A protein surface that mixes aromatic rings with charged side chains sets a binder two tasks at once: covering the nonpolar patches, and finding partners for the polar groups it shields from water. The site considered here, on the TnpV protein of Vagococcus, is such a surface, mostly helical with a loop alongside.

The target sequence is: MEHSQLSVYETFNQISSSEEATIYWGKYGRLALSCLKEQAPDVYVKLVMTNKLTPWVHETNEWLTAHRLRLLNKALDAAPLPKEASIKEIADHHIKISASLEETITMELINKIQTTSFVSP

The binder is a 125-residue nanobody, which starts as: QVQLQESGGGLVQAGGSLRLSCAASGRTDSIFAVGWFRQAPGKEREFVAAIGWSGSSIKYVDSVKGRFTISRDNSKNTVYLEMNSLKPEDTAVYYCGATTNLLLVSPSPGDYDYWGQGTQVTVSS

The predicted pose of the binder on its target:
């Protein structure tokens, strides 16, 4: 019996089902995992079986977090606020940009997963 | 888009040390993993070491384990290969490769999209 593989599944399921999972994996780690499972289930299973899922999710979360910051700065530079925007207009502007970024990141992630020629870890 | 430049090669006596650098420029925020490869005359390009974006995923070829250390400084967009206890068989042109795909570190040169020009390392007896 492969206790380590079952243990990884049990730990992962517990983490992914709670707000604590967001802290442990990071927001984009959870997104990456969800996209991987949906878009490339064969790769997901391979990473689990070889104990490479945790490092993959960690690396991907760190990369996406840094990538989001770059996209945010670029979006704010491209769409500056009006000179005399109210506090509400500023907040609404940032909410719109943030929602658009999350869509962009999700689509980029799905595309990368679909077009990556994953190698066996 | 992504340009890589190796540096730090040279001539060293057996048992000596060198530190190679792979400096990235261009769209460096798209780089996920970096690998070091080497090619001796008349031989195929050989995997040496690779490192993931956070630095926590690292792989070495068995012949360099314990002697070489790969590391990464994302603030400088630079990956390093510290080579200690060098042997004449380490003589080669060393190349760094980078991928923008979501791959864990890989020993296959075909998994890397961008390459530097290489830096010569020569280890004399």
């Amino acid at each position: 019996m492969e206790h380590s593989q079952l243990s990884v599944y049990e730990t992962f399921n517990q983490i992914s089902s709670s707000e604590e999972a967001t802290i442990y994996w990071g927001k984009y780690g959870r997104l990456a995992l969800s996209c991987l499972k949906e878009q490339a289930p064969d790769v997901y299973v391979k990473l689990v079986m070889t104990n490479k899922l945790t490092p993959w999710v960690h690396e991907t979360n760190e990369w996406l977090t840094a990538h989001r910051l770059r996209l945010l700065n670029k979006a704010l530079d491209a769409a500056p606020l009006p000179k005399e925007a109210s506090i509400k207009e500023i907040a609404d502007h940032h909410i719109k940009i943030s929602a658009s970024l999350e869509e962009t990141i999700t689509m980029e992630l799905i595309n990368k997963i679909q077009t990556t020629s994953f190698v066996s870890p | 888009q992504v340009q890589l430049q190796e540096s730090g090669g040279g001539l060293v006596q057996a048992g000596g040390s060198l530190r190679l650098s792979c400096a990235a420029s261009g769209r460096t925020d798209s780089i996920f993993a970096v690998g070091w490869f080497r090619q001796a005359p008349g031989k195929e390009r050989e995997f040496v070491a690779a490192i993931g974006w956070s630095g926590s995923s690292i792989k070495y070829v068995d012949s360099v384990k314990g002697r070489f250390t790969i590391s990464r400084d994302n603030s400088k967009n630079t990956v390093y290969l510290e080579m200690n206890s060098l042997k004449p068989e380490d003589t080669a042109v060393y190349y760094c490769g980078a991928t923008t795909n979501l791959l864990l570190v890989s020993p296959s040169p075909g998994d890397y999209d961008y390459w530097g020009q290489g830096t010569q390392v020569t280890v004399s007896s």

All structures and changes in binding described here come from computation, and none is a laboratory measurement. Residues are numbered sequentially along each chain, without an antibody numbering scheme.

In the starting model, all three binding loops touch the target. CDR1 lies against target Trp63 and Arg70, CDR2 gathers around target Glu59, and CDR3 reaches target Trp56, Lys112 and the loop around Thr116.

The first trial puts serine in place of the binder's Ala33, histidine in place of Ser57 and lysine in place of Ile58. Judged against the starting design, the set confers improved predicted binding. In CDR2, Ser57 hydrogen-bonds to target Glu59, whereas histidine rests against both Glu59 and Pro55. Binder Leu104 also trades its contact with target Lys52 for one with Glu59. Positions 33 and 58 make no steady contact before or after. The ring's broader surface may help, but the credit cannot be divided. All three mutations are carried forward.

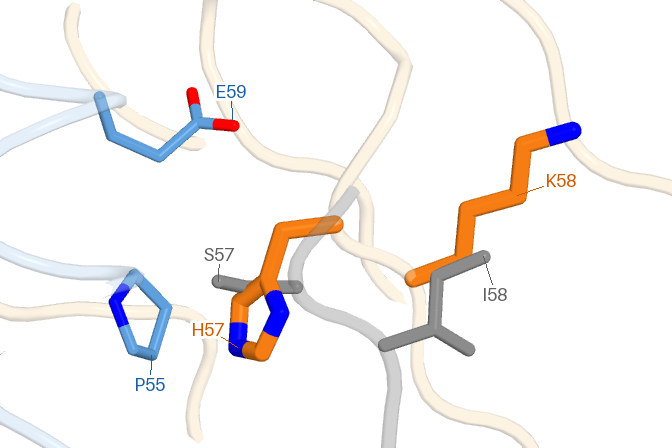
Histidine in place of Ser57 and lysine in place of Ile58, with old side chains gray, new ones orange, and target Pro55 and Glu59 blue. The close-ups each come from a single predicted structure, whose polar contacts are dashed; the text counts only contacts that most of the models share.

Phenylalanine in place of Leu102, in CDR3, yields a binder predicted to grip about as firmly as the best design so far. Both residues make backbone hydrogen bonds to target Trp56 and Thr116 and lie against Trp56 and Lys112. The ring also reaches target Thr60, Trp63, Leu64 and Leu109. There seems to be room for it, but touching more residues need not bring a benefit. Leucine stays.

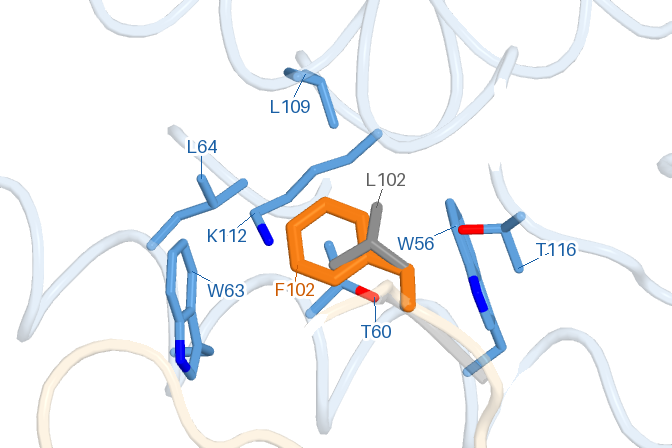
Phenylalanine in place of Leu102, among target Trp56, Thr60, Trp63, Leu64, Leu109, Lys112 and Thr116.

Next, CDR3 receives serine in place of Thr100, serine in place of Leu103 and lysine in place of Leu104. The computed outcome, relative to the best design so far, is a large loss. Beforehand, Thr100 has a backbone hydrogen bond to target Lys112, Leu103 grazes the target loop, and Leu104 covers target Pro55, Trp56 and Glu59. The variant cannot be placed reliably and is dropped. A charge against proline and tryptophan could be costly, though any of the mutations might be responsible.

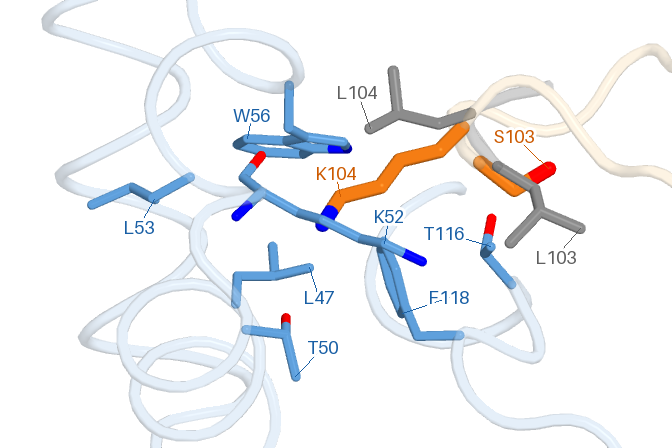
Lysine in place of Leu104 and serine in place of Leu103, overlaid on the earlier pose near target Lys52, Trp56, Thr116 and Phe118.

Putting lysine in place of the binder's His57 should make binding much weaker than in the best design so far. Histidine lies against target Pro55 and Glu59, while lysine leaves no dependable model of the complex. A nearby glutamate is thus no guarantee that a positive charge will help. Since serine and histidine are both accommodated, the position may prefer a shorter or largely uncharged side chain. Histidine is kept.

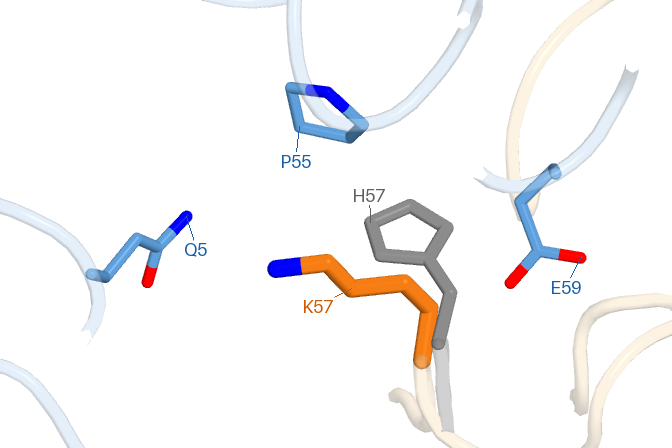
Lysine in place of His57, with target Gln5, Pro55 and Glu59.

The variant with glycine in place of Trp53, in CDR2, shows a large drop in predicted affinity from the best design so far. Tryptophan spreads over target Glu62, Trp63 and Ala66 and makes a backbone hydrogen bond to Glu59. With glycine, the binder's placement becomes uncertain. Removing the ring probably strips away an important packing surface and may loosen the loop, so tryptophan remains.

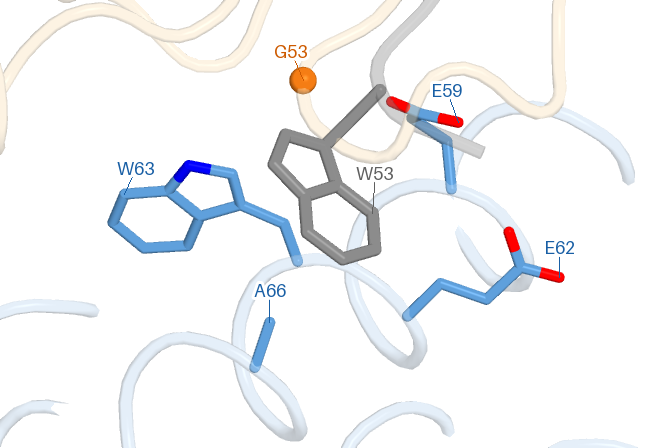
Glycine in place of Trp53, with target Glu59, Glu62, Trp63 and Ala66.

Consider tyrosine in place of Ile31, asparagine in place of Gly52 and asparagine in place of Leu104, one in each binder loop. The takeaway is that modelled binding deteriorates sharply from the best design so far. Ile31 has a backbone hydrogen bond to target Trp63, Gly52 just brushes target Glu59, and Leu104 covers the patch around target Trp56. No convincing complex emerges for the variant, which is set aside. Crowding at 31 or 52 and lost nonpolar contact at 104 are all plausible causes.

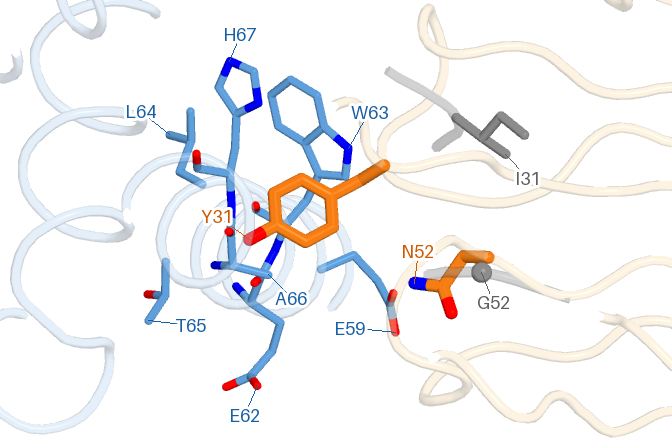
Tyrosine in place of Ile31 and asparagine in place of Gly52, overlaid on the earlier pose beside target Glu59 and Glu62 through His67.

Judged against the best design so far, arginine in place of the binder's Leu103 confers improved predicted binding. Leucine only skims target Thr116, Ser117 and Phe118, whereas arginine hydrogen-bonds to the backbone of Ser117. Loops often expose backbone carbonyls, which may explain why a long hydrogen-bond donor suits this spot. Elsewhere, binder Leu102 gains contact with target Thr60 but loses its backbone bond to Thr116, and binder Ser56 loses its bond to target Glu59. Arg103 is carried forward.

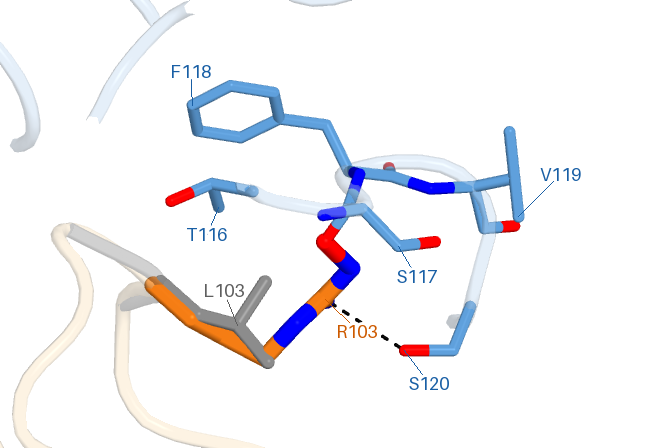
Arginine in place of Leu103, beside target Thr116 through Ser120.

Glutamine in place of Ser54, in CDR2, yields a binder expected to grip far less firmly than the best design so far. Serine hydrogen-bonds to target Glu59 through both backbone and side chain, and sits against Glu62. The glutamine variant has no trustworthy bound position. Although also polar, glutamine is probably too long to reproduce that close geometry. Serine stays.

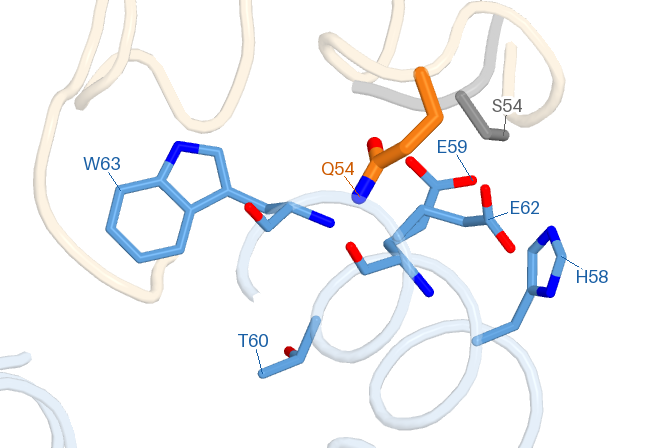
Glutamine in place of Ser54, overlaid on the earlier pose near target His58, Glu59, Thr60, Glu62 and Trp63.

For serine in place of Asn101, in CDR3, the predicted outcome against the best design so far is a large loss. Asparagine rests on target Thr116, and with serine the complex is too uncertain to read. That modest contact hardly explains so large an effect, though asparagine might also help shape the loop. It is retained.

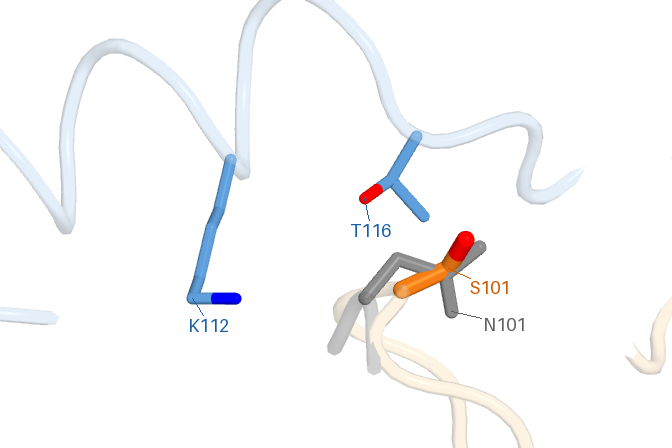
Serine in place of Asn101, overlaid on the earlier pose with target Lys112 and Thr116.

Introducing glutamine in place of the binder's Thr100 should make binding weaker than in the best design so far. Threonine makes a backbone hydrogen bond to target Lys112, which glutamine scarcely reaches. A side chain can influence where its backbone lies, so the branched threonine may support a more suitable CDR3 shape. The mutation is not kept.

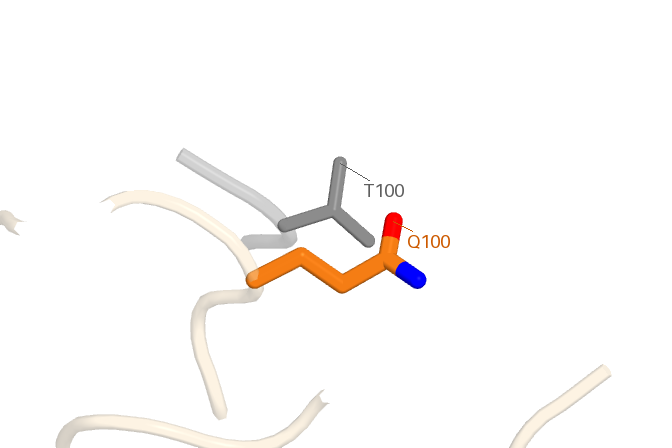
Glutamine in place of Thr100, with no target residue close enough to be drawn.

The variant with only tyrosine in place of Ile31, in CDR1, falls far below the best design so far in predicted affinity. Isoleucine has a backbone hydrogen bond to target Trp63, while tyrosine gives no reliable arrangement, perhaps because its ring crowds the helix. This mutation could therefore account for the earlier loss when it accompanied two asparagines, although that does not show they are harmless. Isoleucine stays.

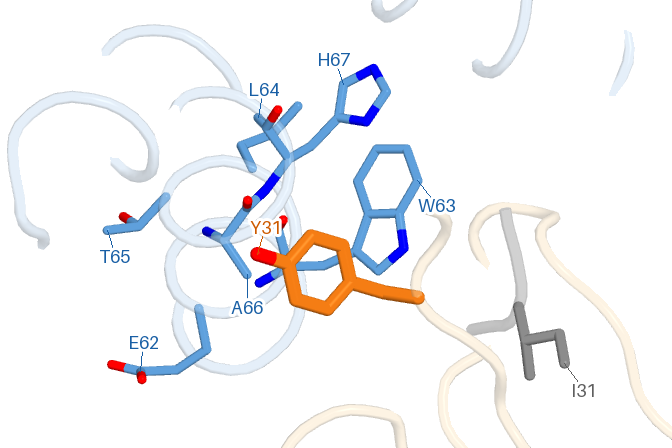
Tyrosine in place of Ile31, overlaid on the earlier pose beside target Glu62 through His67.

Now the binder takes threonine in place of Phe32, aspartate in place of Ser56 and glutamate in place of Arg103. The upshot is that computed binding deteriorates greatly from the best design so far, and the binder sits in a different pose. Phe32 covers target Glu59, Thr60 and Trp63, but threonine meets His94 instead. Glu103 forms a salt bridge with target Arg30, replacing the bond to Ser117, and Asp56 lacks serine's faint contact with target His58 and Glu59. Losing a ring and bringing an acid near target Glu59 may both disfavor the original pose. None is kept.

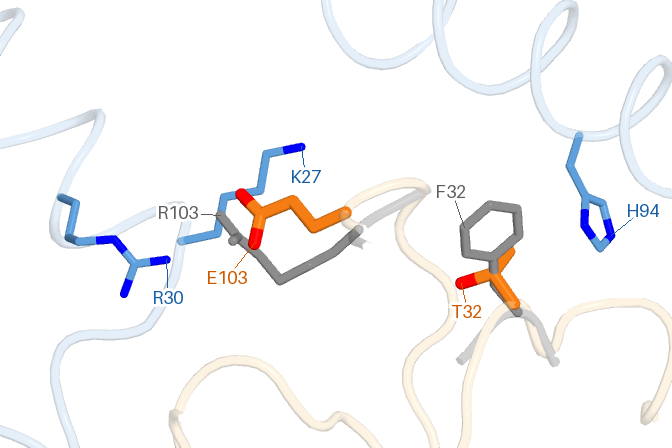
Glutamate in place of Arg103 and threonine in place of Phe32, with the old binder overlaid on the new pose near target Lys27, Arg30 and His94.

Another trial puts threonine in place of the binder's Gly55, glycine in place of Arg103 and leucine in place of Val105. Compared with the best design so far, these confer greatly diminished predicted binding. Thr55 finds new contact with target Glu62 and Trp63, Gly103 loses the bond to target Ser117, and position 105 still has no steady partner. The pose shifts: binder Ser54 gains a bond to target Arg70, while binder Asp29 loses its contacts with target Trp63 and Arg70, and binder Phe32 leaves target Thr60. The new contacts may come at CDR1's expense, and the set is discarded.

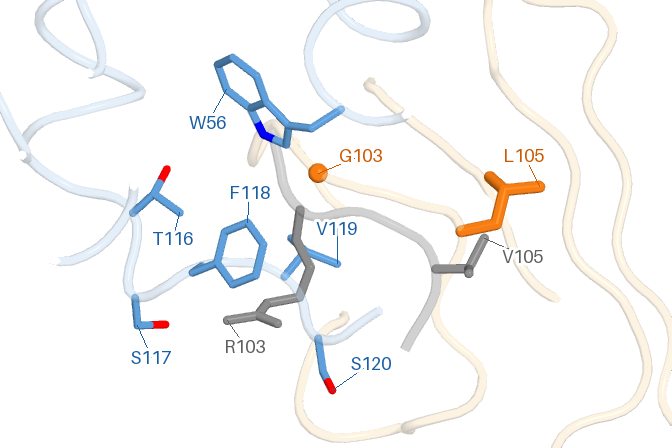
Glycine in place of Arg103 and leucine in place of Val105, with target Trp56 and Thr116 through Ser120.

Arginine in place of Asn101, threonine in place of Arg103 and phenylalanine in place of Leu104, all in CDR3, yield a binder modelled to hold far less firmly than the best design so far. Arg101 still lies on target Thr116, but Thr103 makes no bond to target Ser117. Phe104 keeps target Pro55 and Trp56 while exchanging Glu59 for Lys52, and binder Leu102 loses target Thr60. These changes seem small for such a loss, and no single cause is isolated. All three are left behind.

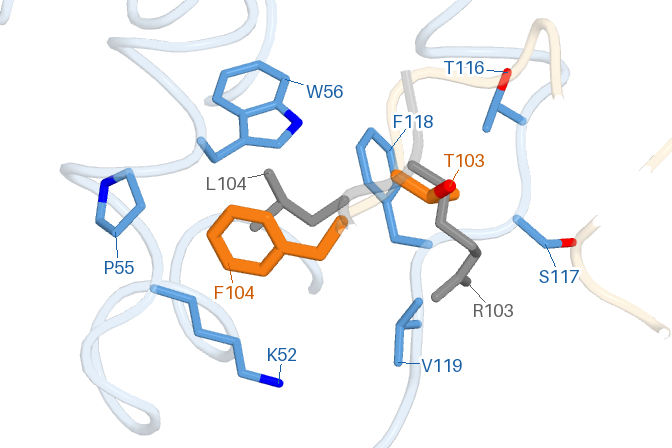
Phenylalanine in place of Leu104 and threonine in place of Arg103, with target Lys52, Pro55, Trp56 and Thr116 through Val119.

For glycine in place of Val105, in CDR3, the predicted outcome relative to the best design so far is a gain. Neither residue touches the target steadily, so the effect is presumably indirect. Binder Asp111 gains contact with target Ser120, while binder Thr100 loses its backbone bond to target Lys112 and binder Leu102 no longer packs against target Trp56. Glycine's backbone freedom may let the loop settle differently. The mutation is kept.

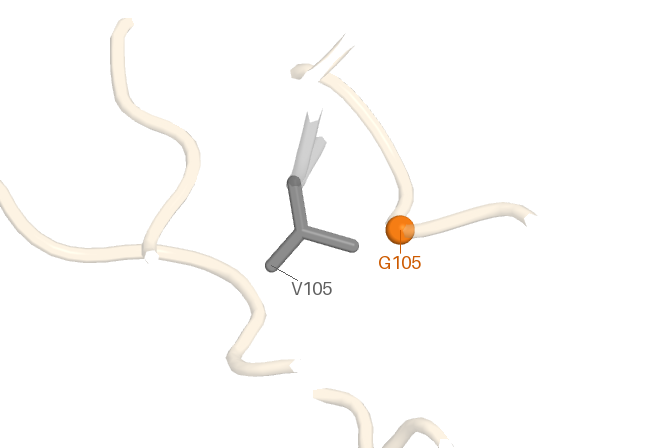
Glycine in place of Val105, with no target residue near enough to be shown.

The overall best design carries Ser33, His57, Lys58, Arg103 and Gly105. Its interface is modelled with confidence, and its predicted binding is far better than that of the starting design.

Its sequence is: QVQLQESGGGLVQAGGSLRLSCAASGRTDSIFSVGWFRQAPGKEREFVAAIGWSGSHKKYVDSVKGRFTISRDNSKNTVYLEMNSLKPEDTAVYYCGATTNLRLGSPSPGDYDYWGQGTQVTVSS

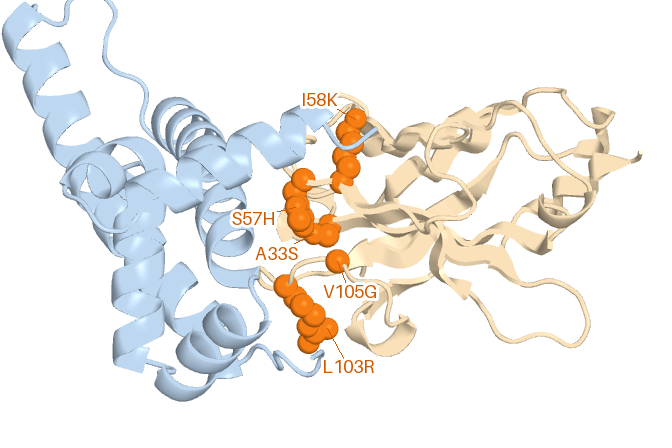
The whole final complex, with the target pale blue, the binder pale orange and side chains that differ from the start as orange spheres.

The predictions favor a binder that covers the target's helical face with nonpolar side chains: aromatic Phe32 and Trp53 around target Trp63, leucine or phenylalanine at 102, and Leu104 over target Pro55 and Trp56. Around target Glu59 they favor a small hydrogen-bonding serine at binder position 54 and accommodate histidine at 57. Toward the target's loop, they favor Asn101, a long donor such as Arg103, and glycine at 105, with Thr100 retained. Binder Asp29 and Asp111 add contacts with target Arg70 and Ser120, respectively. The cases for Phe32, Leu104 and histidine over serine at 57 rest only on contacts and combined mutations.

In the binder, the predictions argue against removing the ring at 53, lengthening the side chain at 54 or 100, and placing tyrosine at 31, lysine at 57 or serine at 101. At this site they appear to reward a side chain's fit more than added contacts or a nearby opposite charge alone.